# Minibinder variants against a Staphylococcus SarA/SarZ/Rot-like helix-turn-helix protein

Target sequence: MTDENKAQLLKIYKKYNRVMSYIENKYKLTMNDIAILEIIQQNCRQQNMLMQPFLKIATTELDLSRTKVLASIRRLINQDRVSKLRSTKDERKVFLSMTEENNTKYQTLLDEIEAQVD

Starting binder, 88 residues: SKSFEEVKAGMVELFEKFGLDAERLGRVMQALNDTSPSDPRFAEIKKELEDLIDEGLKAKEKAEDNSEETIMVFMDALEMIERKANAQ

This is the structural model for those sequences.
Amino acid sequence: MTDENKAQLLKIYKKYNRVMSYIENKYKLTMNDIAILEIIQQNCRQQNMLMQPFLKIATTELDLSRTKVLASIRRLINQDRVSKLRSTKDERKVFLSMTEENNTKYQTLLDEIEAQVD
Amino acid sequence: SKSFEEVKAGMVELFEKFGLDAERLGRVMQALNDTSPSDPRFAEIKKELEDLIDEGLKAKEKAEDNSEETIMVFMDALEMIERKANAQ
Repeated sequence: MTDENKAQLLKIYKKYNRVMSYIENKYKLTMNDIAILEIIQQNCRQQNMLMQPFLKIATTELDLSRTKVLASIRRLINQDRVSKLRSTKDERKVFLSMTEENNTKYQTLLDEIEAQVD
Repeated sequence: SKSFEEVKAGMVELFEKFGLDAERLGRVMQALNDTSPSDPRFAEIKKELEDLIDEGLKAKEKAEDNSEETIMVFMDALEMIERKANAQ
């Protein structure tokens, strides 16, 4: 491994740890929560998605258990970062949604994270 | 929020519905409730319960059950785990 590649890995490691510490201390969020929030933004902003299809996508993309993804979703809902909706046609169906307000909060979070790594 | 007994009853009923080992689930949930988060064994019990919850979520997917009540049962269990992990 070249000296340049070692320096790059150390820089990535330091940035990762700084972001991880920041979001844990200020927001009680993990790095997995940020990753899941991004997948929600990509899939649930312009349309709602059923919970089970979302779990399948997130577990596959992140290589996380369904339990870890669901625990993250619970935390994000509790912090008003994503929304759980019931179908007006079938109240037994549960959808994930990212409302305008949820997305604004997410963009603020991303700006704060960016400030930690710049 | 639901009591430990309410969460346990809901999870046991769900495991029975999906033909899973509800007796083992109940024992692991009881063990988590009875074990201090500072006890070295707590992490192992928590891990075993999380694996059981994952088994339940896989069974729900196989059954194509999209009901909110089932999701709420799993979320209540995860909330209980978090509360126990953060207890004094």

The site on this transcriptional regulator has a helical part, including target R66, T67, L70 and R74, and a strand part, including target K84, R86 and V94. The binder covers it with helices 3 and 4. Residues below belong to the binder unless marked as the target's. All structures and binding changes are computed, and none is confirmed by measurement. Each candidate is made from the running best, initially the starting design.

1. How is D54K expected to bind relative to the running best? Binding is likely much impaired. In helix 3, D54 hydrogen-bonds to the backbone of target R66 and T67. Lysine cannot accept such bonds and brings positive charge toward an arginine, which may explain why no reliable complex emerges.

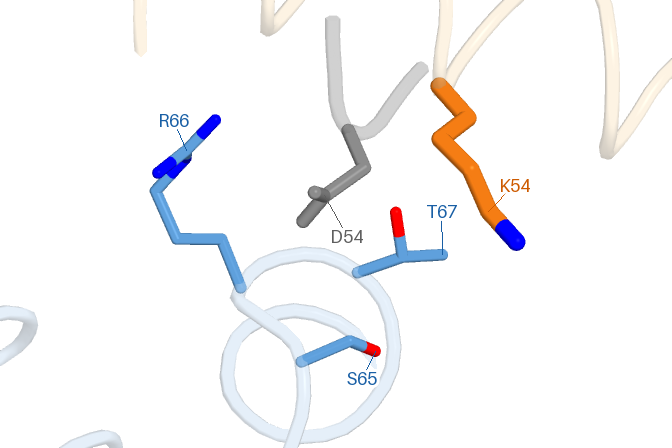
D54K beside target S65, R66 and T67, with the old side chain gray, the new one orange and target residues blue. In every panel, a dashed line is a polar contact in that particular model; the text follows the consensus of the predictions, so the two can differ.

2. Does E61K compromise recognition of the target? Yes, predicted recognition is severely compromised. E61 in helix 3 forms a salt bridge with target R66. The lysine variant cannot be placed with confidence, plausibly because attraction becomes repulsion.

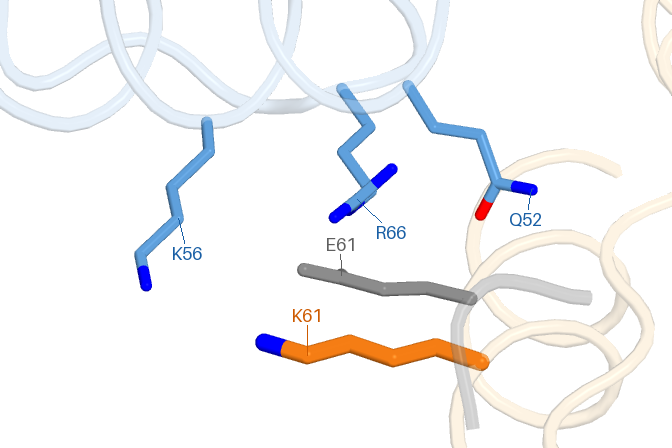
E61K with target Q52, K56 and R66.

3. Does M72Y hurt binding? Yes, predicted binding suffers. M72 in helix 4 only grazes target K84, whereas tyrosine lies against target M51, K84 and V94. However, I53 loses contact with target T67, and D54 loses bonds to the target backbone. The bulky ring may shift the binder at the expense of helix 3.

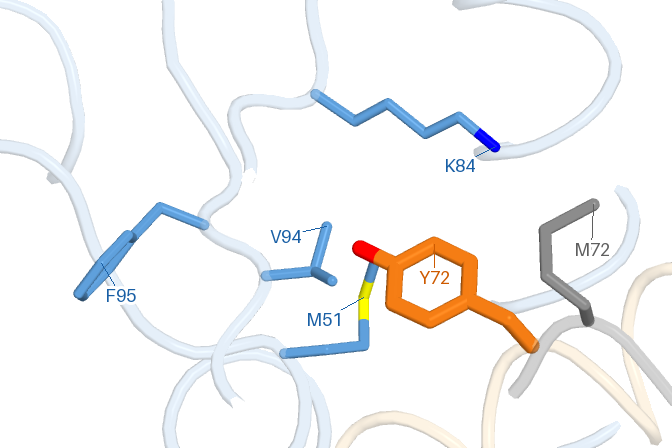
M72Y with target M51, K84, V94 and F95.

4. If E79D/E82Q were made, would binding suffer? Yes, it is expected to. In helix 4, D79 gains a salt bridge with target R74 while Q82 gives one up, and I53 slips off target T67. The relocated bridge seems an inadequate substitute, though the two mutations are not tested separately.

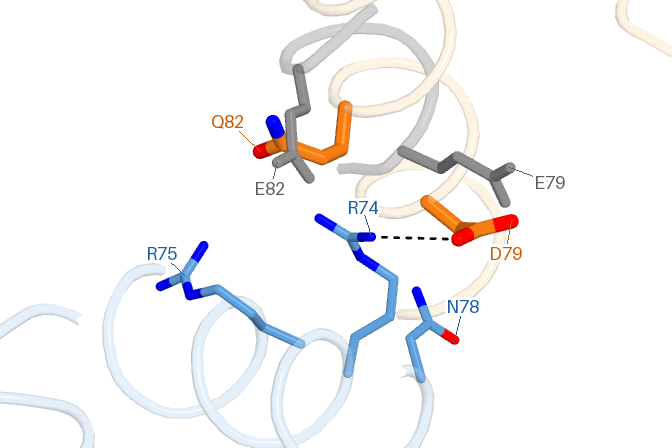
E79D/E82Q with target R74, R75 and N78.

5. Would you expect E61R to destabilise the complex? Yes, it is likely greatly destabilised. No dependable binding arrangement is found once arginine replaces the acidic partner of target R66. Together with E61K, this suggests that positive charge is poorly tolerated here.

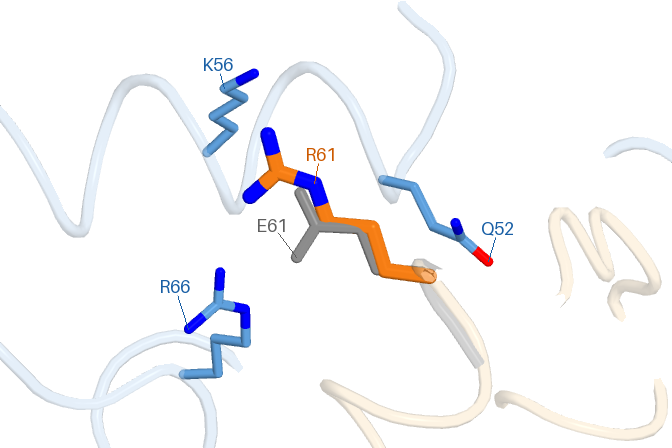
E61R laid onto the earlier design's pose, with target Q52, K56 and R66.

6. Is E61V an upgrade? No, it is a predicted downgrade. Valine scarcely reaches target R66, so the salt bridge goes, as does K58's contact with that arginine. Removing the negative charge appears to cost less than reversing it.

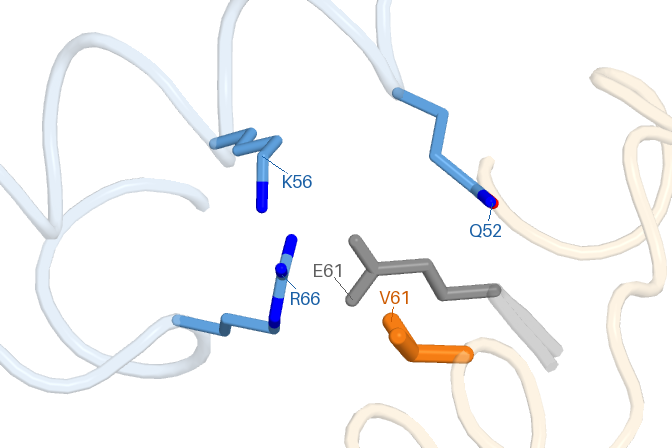
E61V with target Q52, K56 and R66.

7. How should L57D compare with the running best? Binding is likely far weaker. L57 in helix 3 rests against target R66 and L70. Aspartate gains a salt bridge to the arginine but loses the leucine, and some I53 and D54 contacts disappear. Charge pairing apparently cannot replace hydrophobic packing here.

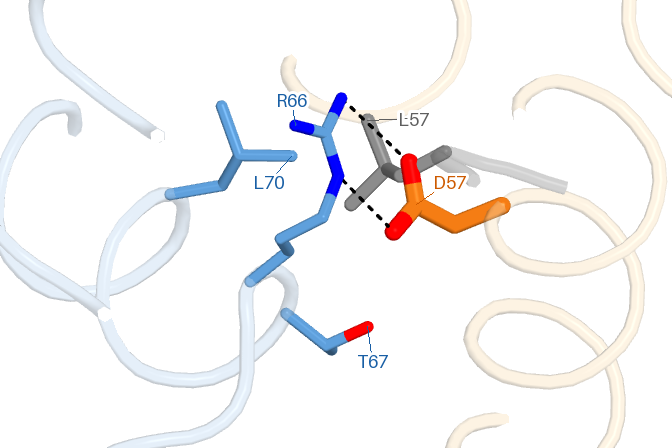
L57D with target R66, T67 and L70.

8. Does L78Q/E79K compromise recognition? Yes, severely in the prediction, which yields no trustworthy complex. L78 in helix 4 sits on target L70 and A71, and E79 lies at the edge of target R74. A polar group on the hydrophobic patch, a positive charge near the arginine, or both could be responsible.

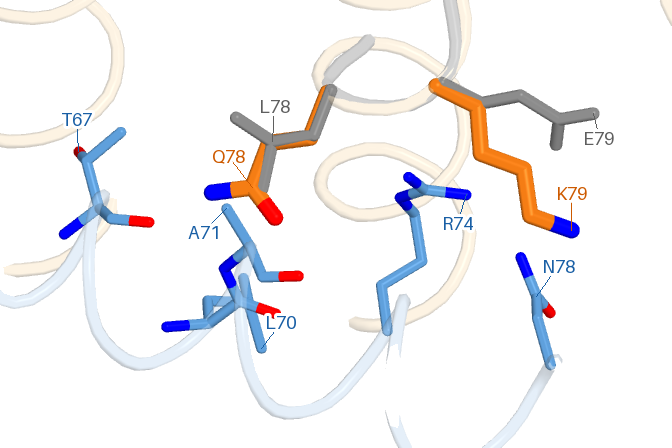
L78Q/E79K laid onto the earlier design's pose, with target L70, A71 and R74.

9. Does L57E hurt binding? Yes, predicted binding suffers greatly. Leucine's packing against target R66 and L70 gives way to an uncertain placement of the binder. Since the longer acid also fares badly, the position probably needs a nonpolar side chain.

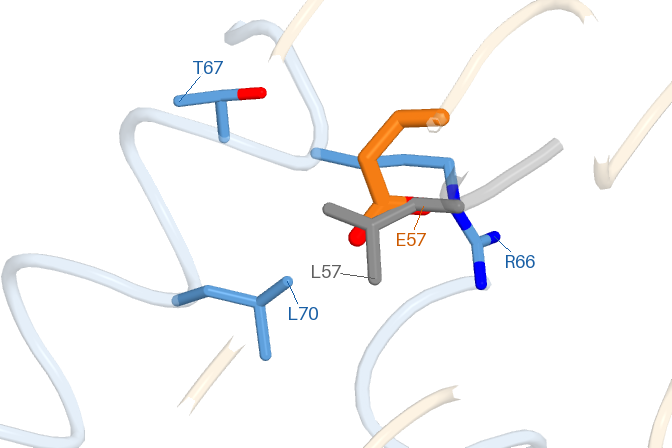
L57E with target R66, T67 and L70.

10. If E68D were made, would binding suffer? No, it is expected to hold steady. At the start of helix 4, E68 forms salt bridges with target K84 and R86. The shorter aspartate instead touches target M51 and K93 and hydrogen-bonds to the backbone of target V94, which may compensate. The starting design remains the running best.

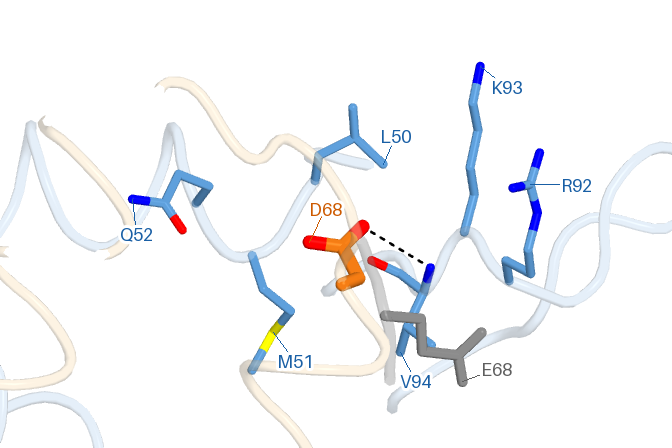
E68D with the old binder laid onto the new pose, beside target M51, R92, K93 and V94.

11. Would you expect S67W to destabilise the complex? Yes, it is likely destabilised. Loop residue S67 hardly meets target R92, while tryptophan lies against it, and M72 and M75 also gain contacts. These gains do not explain the decline.

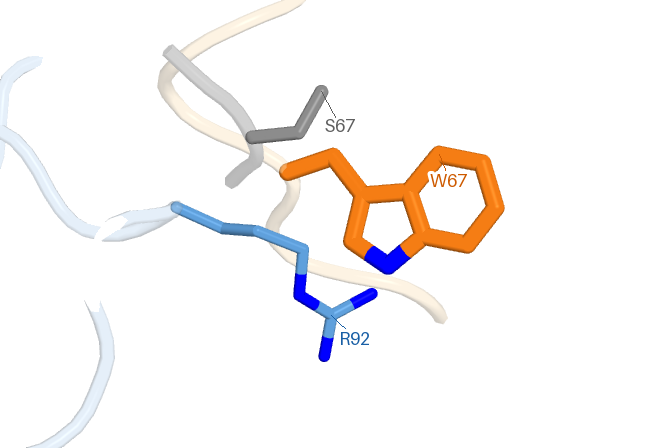
S67W with target R92.

12. Is K58T an upgrade? Yes, it is a predicted upgrade. K58 in helix 3 holds a positive charge close to target R66, whereas threonine hydrogen-bonds to it. D54 also trades its bonds with target T67 for a salt bridge to that arginine. Relief of repulsion is a plausible cause, and K58T is carried forward.

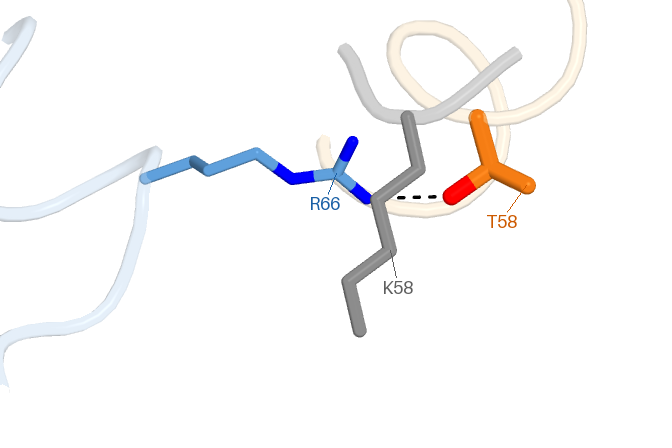
K58T with target R66.

13. How is K60A expected to bind relative to the running best? Binding is likely improved. In this background, both side chains at this helix 3 position only brush target Q52. Elsewhere, E61 gains a salt bridge with target K56, and N66 engages target L50 and Q52. The smaller residue may let the neighbouring loop settle closer. The running best becomes K58T/K60A.

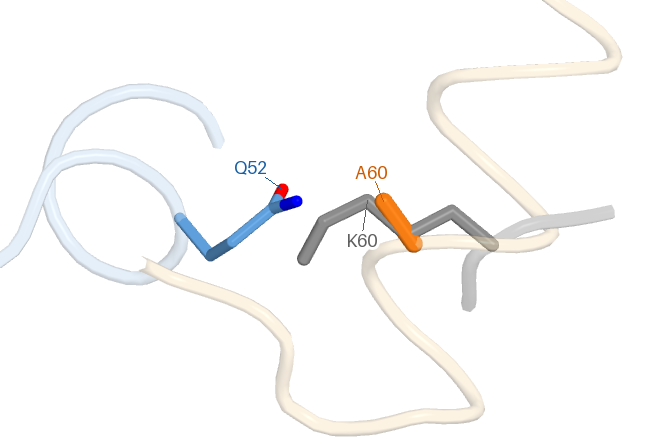
K60A with target Q52.

14. Does E79Q compromise recognition? No, predicted recognition is essentially unaffected. E79 now forms a salt bridge with target R74 and a hydrogen bond with target N78. Glutamine hydrogen-bonds to both, so the charge seems dispensable. The mutation is not kept.

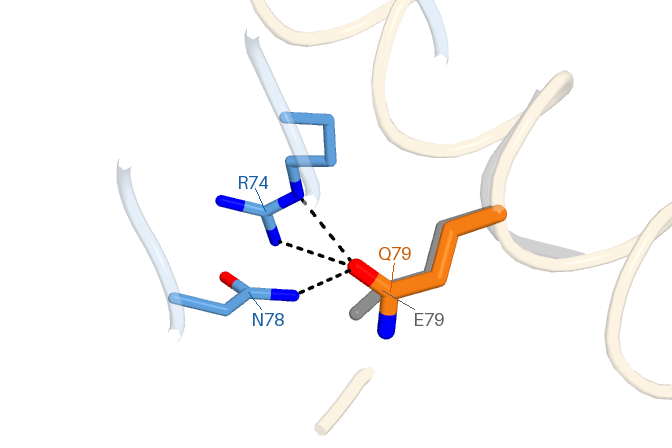
E79Q with target R74 and N78.

15. Does N66M hurt binding? Yes, modelled binding suffers. Loop residue N66 nestles against target L50 and Q52 and bonds to the backbone of target Q52 and V94. Methionine makes only glancing contacts, suggesting that the amide helps seat the loop in this background.

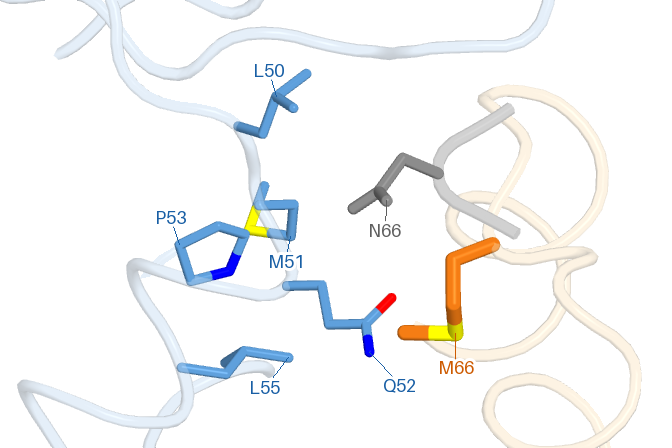
N66M with target L50, M51, Q52 and L55.

16. If I53N were made, would binding suffer? Yes, it is expected to fall sharply. I53 in helix 3 presses against target T67, which asparagine hardly reaches, and D54's backbone bond to target R66 goes too. This hydrophobic contact may brace the helix.

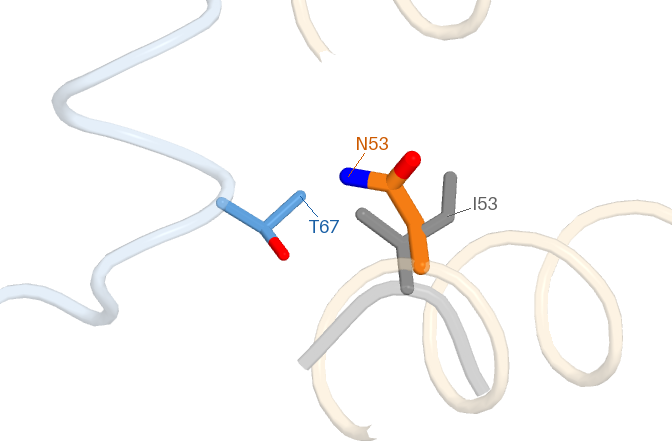
I53N with target T67.

17. Would you expect T58K/M72D to destabilise the complex? No, it is likely stabilised. D72 turns a packing contact with target K84 into a salt bridge. K58 returns its like charge beside target R66, while E50 regains target T67. The new bridge may outweigh the repulsion, but no candidate isolates it. Both mutations are carried forward.

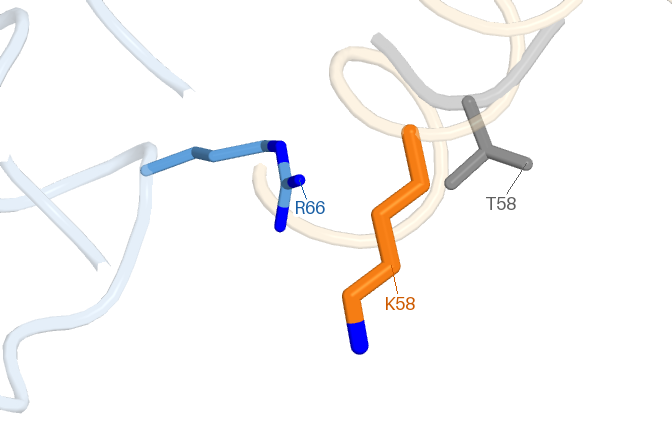
The T58K part of the pair, with target R66.

18. Is I53R/D54S an upgrade? No, it is a large predicted downgrade, with no convincing bound arrangement. The pair replaces the isoleucine against target T67 and the aspartate bonded to the backbone of target R66. Both positions are sensitive in earlier candidates, so either mutation could contribute.

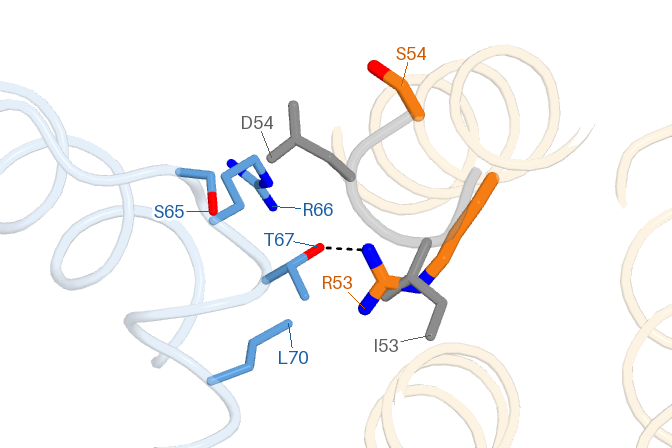
I53R/D54S with target S65, R66, T67 and L70.

19. How should N66M/E68D compare with the running best? Binding is likely comparable. M66 loses the amide's hydrogen bonds but pairs its backbone with target R92 and V94, while D68 keeps the salt bridges to target K84 and R86. New contacts between S67 and target R92 may offset the loss. The pair is not kept.

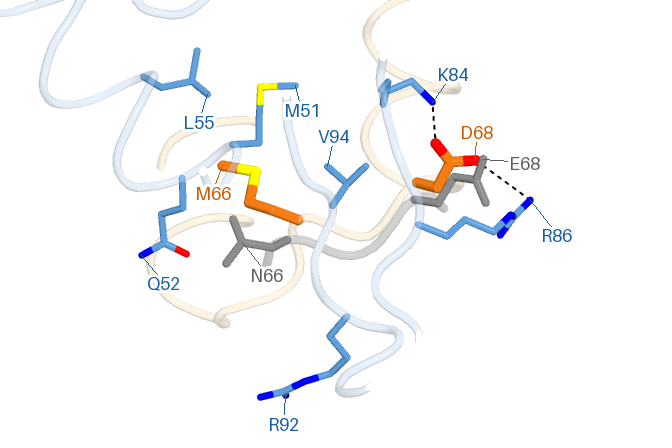
N66M/E68D with target Q52, K84, R86, R92 and V94.

The best design overall is candidate 17. It differs from the start by K60A/M72D and is predicted to bind far better, with a confidently modelled interface.

Final sequence: SKSFEEVKAGMVELFEKFGLDAERLGRVMQALNDTSPSDPRFAEIKKELEDLIDEGLKAAEKAEDNSEETIDVFMDALEMIERKANAQ

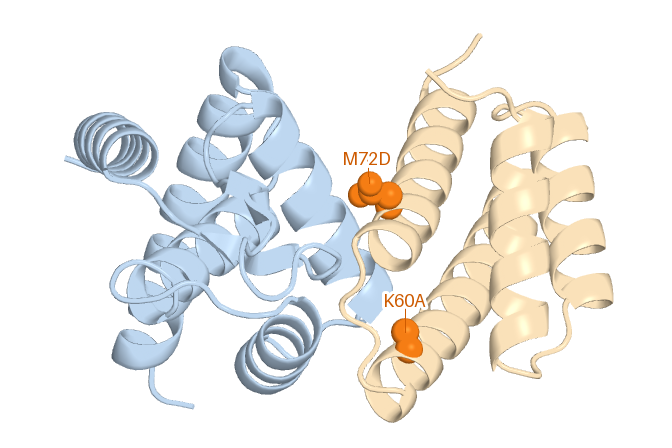
The final complex, with the target pale blue, the binder pale orange and side chains that differ from the start as orange spheres.

The predictions favor a hydrophobic centre bordered by acids that meet this positively charged site. The centre calls for nonpolar I53 on target T67 and L57 on target L70, joined in the model by F74, M75 and L78. Around it, D54 bonds to the target backbone, E61 pairs with target R66, an acid at 68 with target K84 and R86, D72 with target K84, and E82 with target R74.

They also favor a small residue at 60 and asparagine at 66, although the latter preference depends on background. Position 79 tolerates glutamine, and threonine helps at 58 in the starting design even though the best design has lysine. The changes to avoid are positive charge at 54 or 61, loss of the acid at 61, polar or charged replacements at 53 or 57, and bulky aromatics at 67 or 72, even when they add contacts.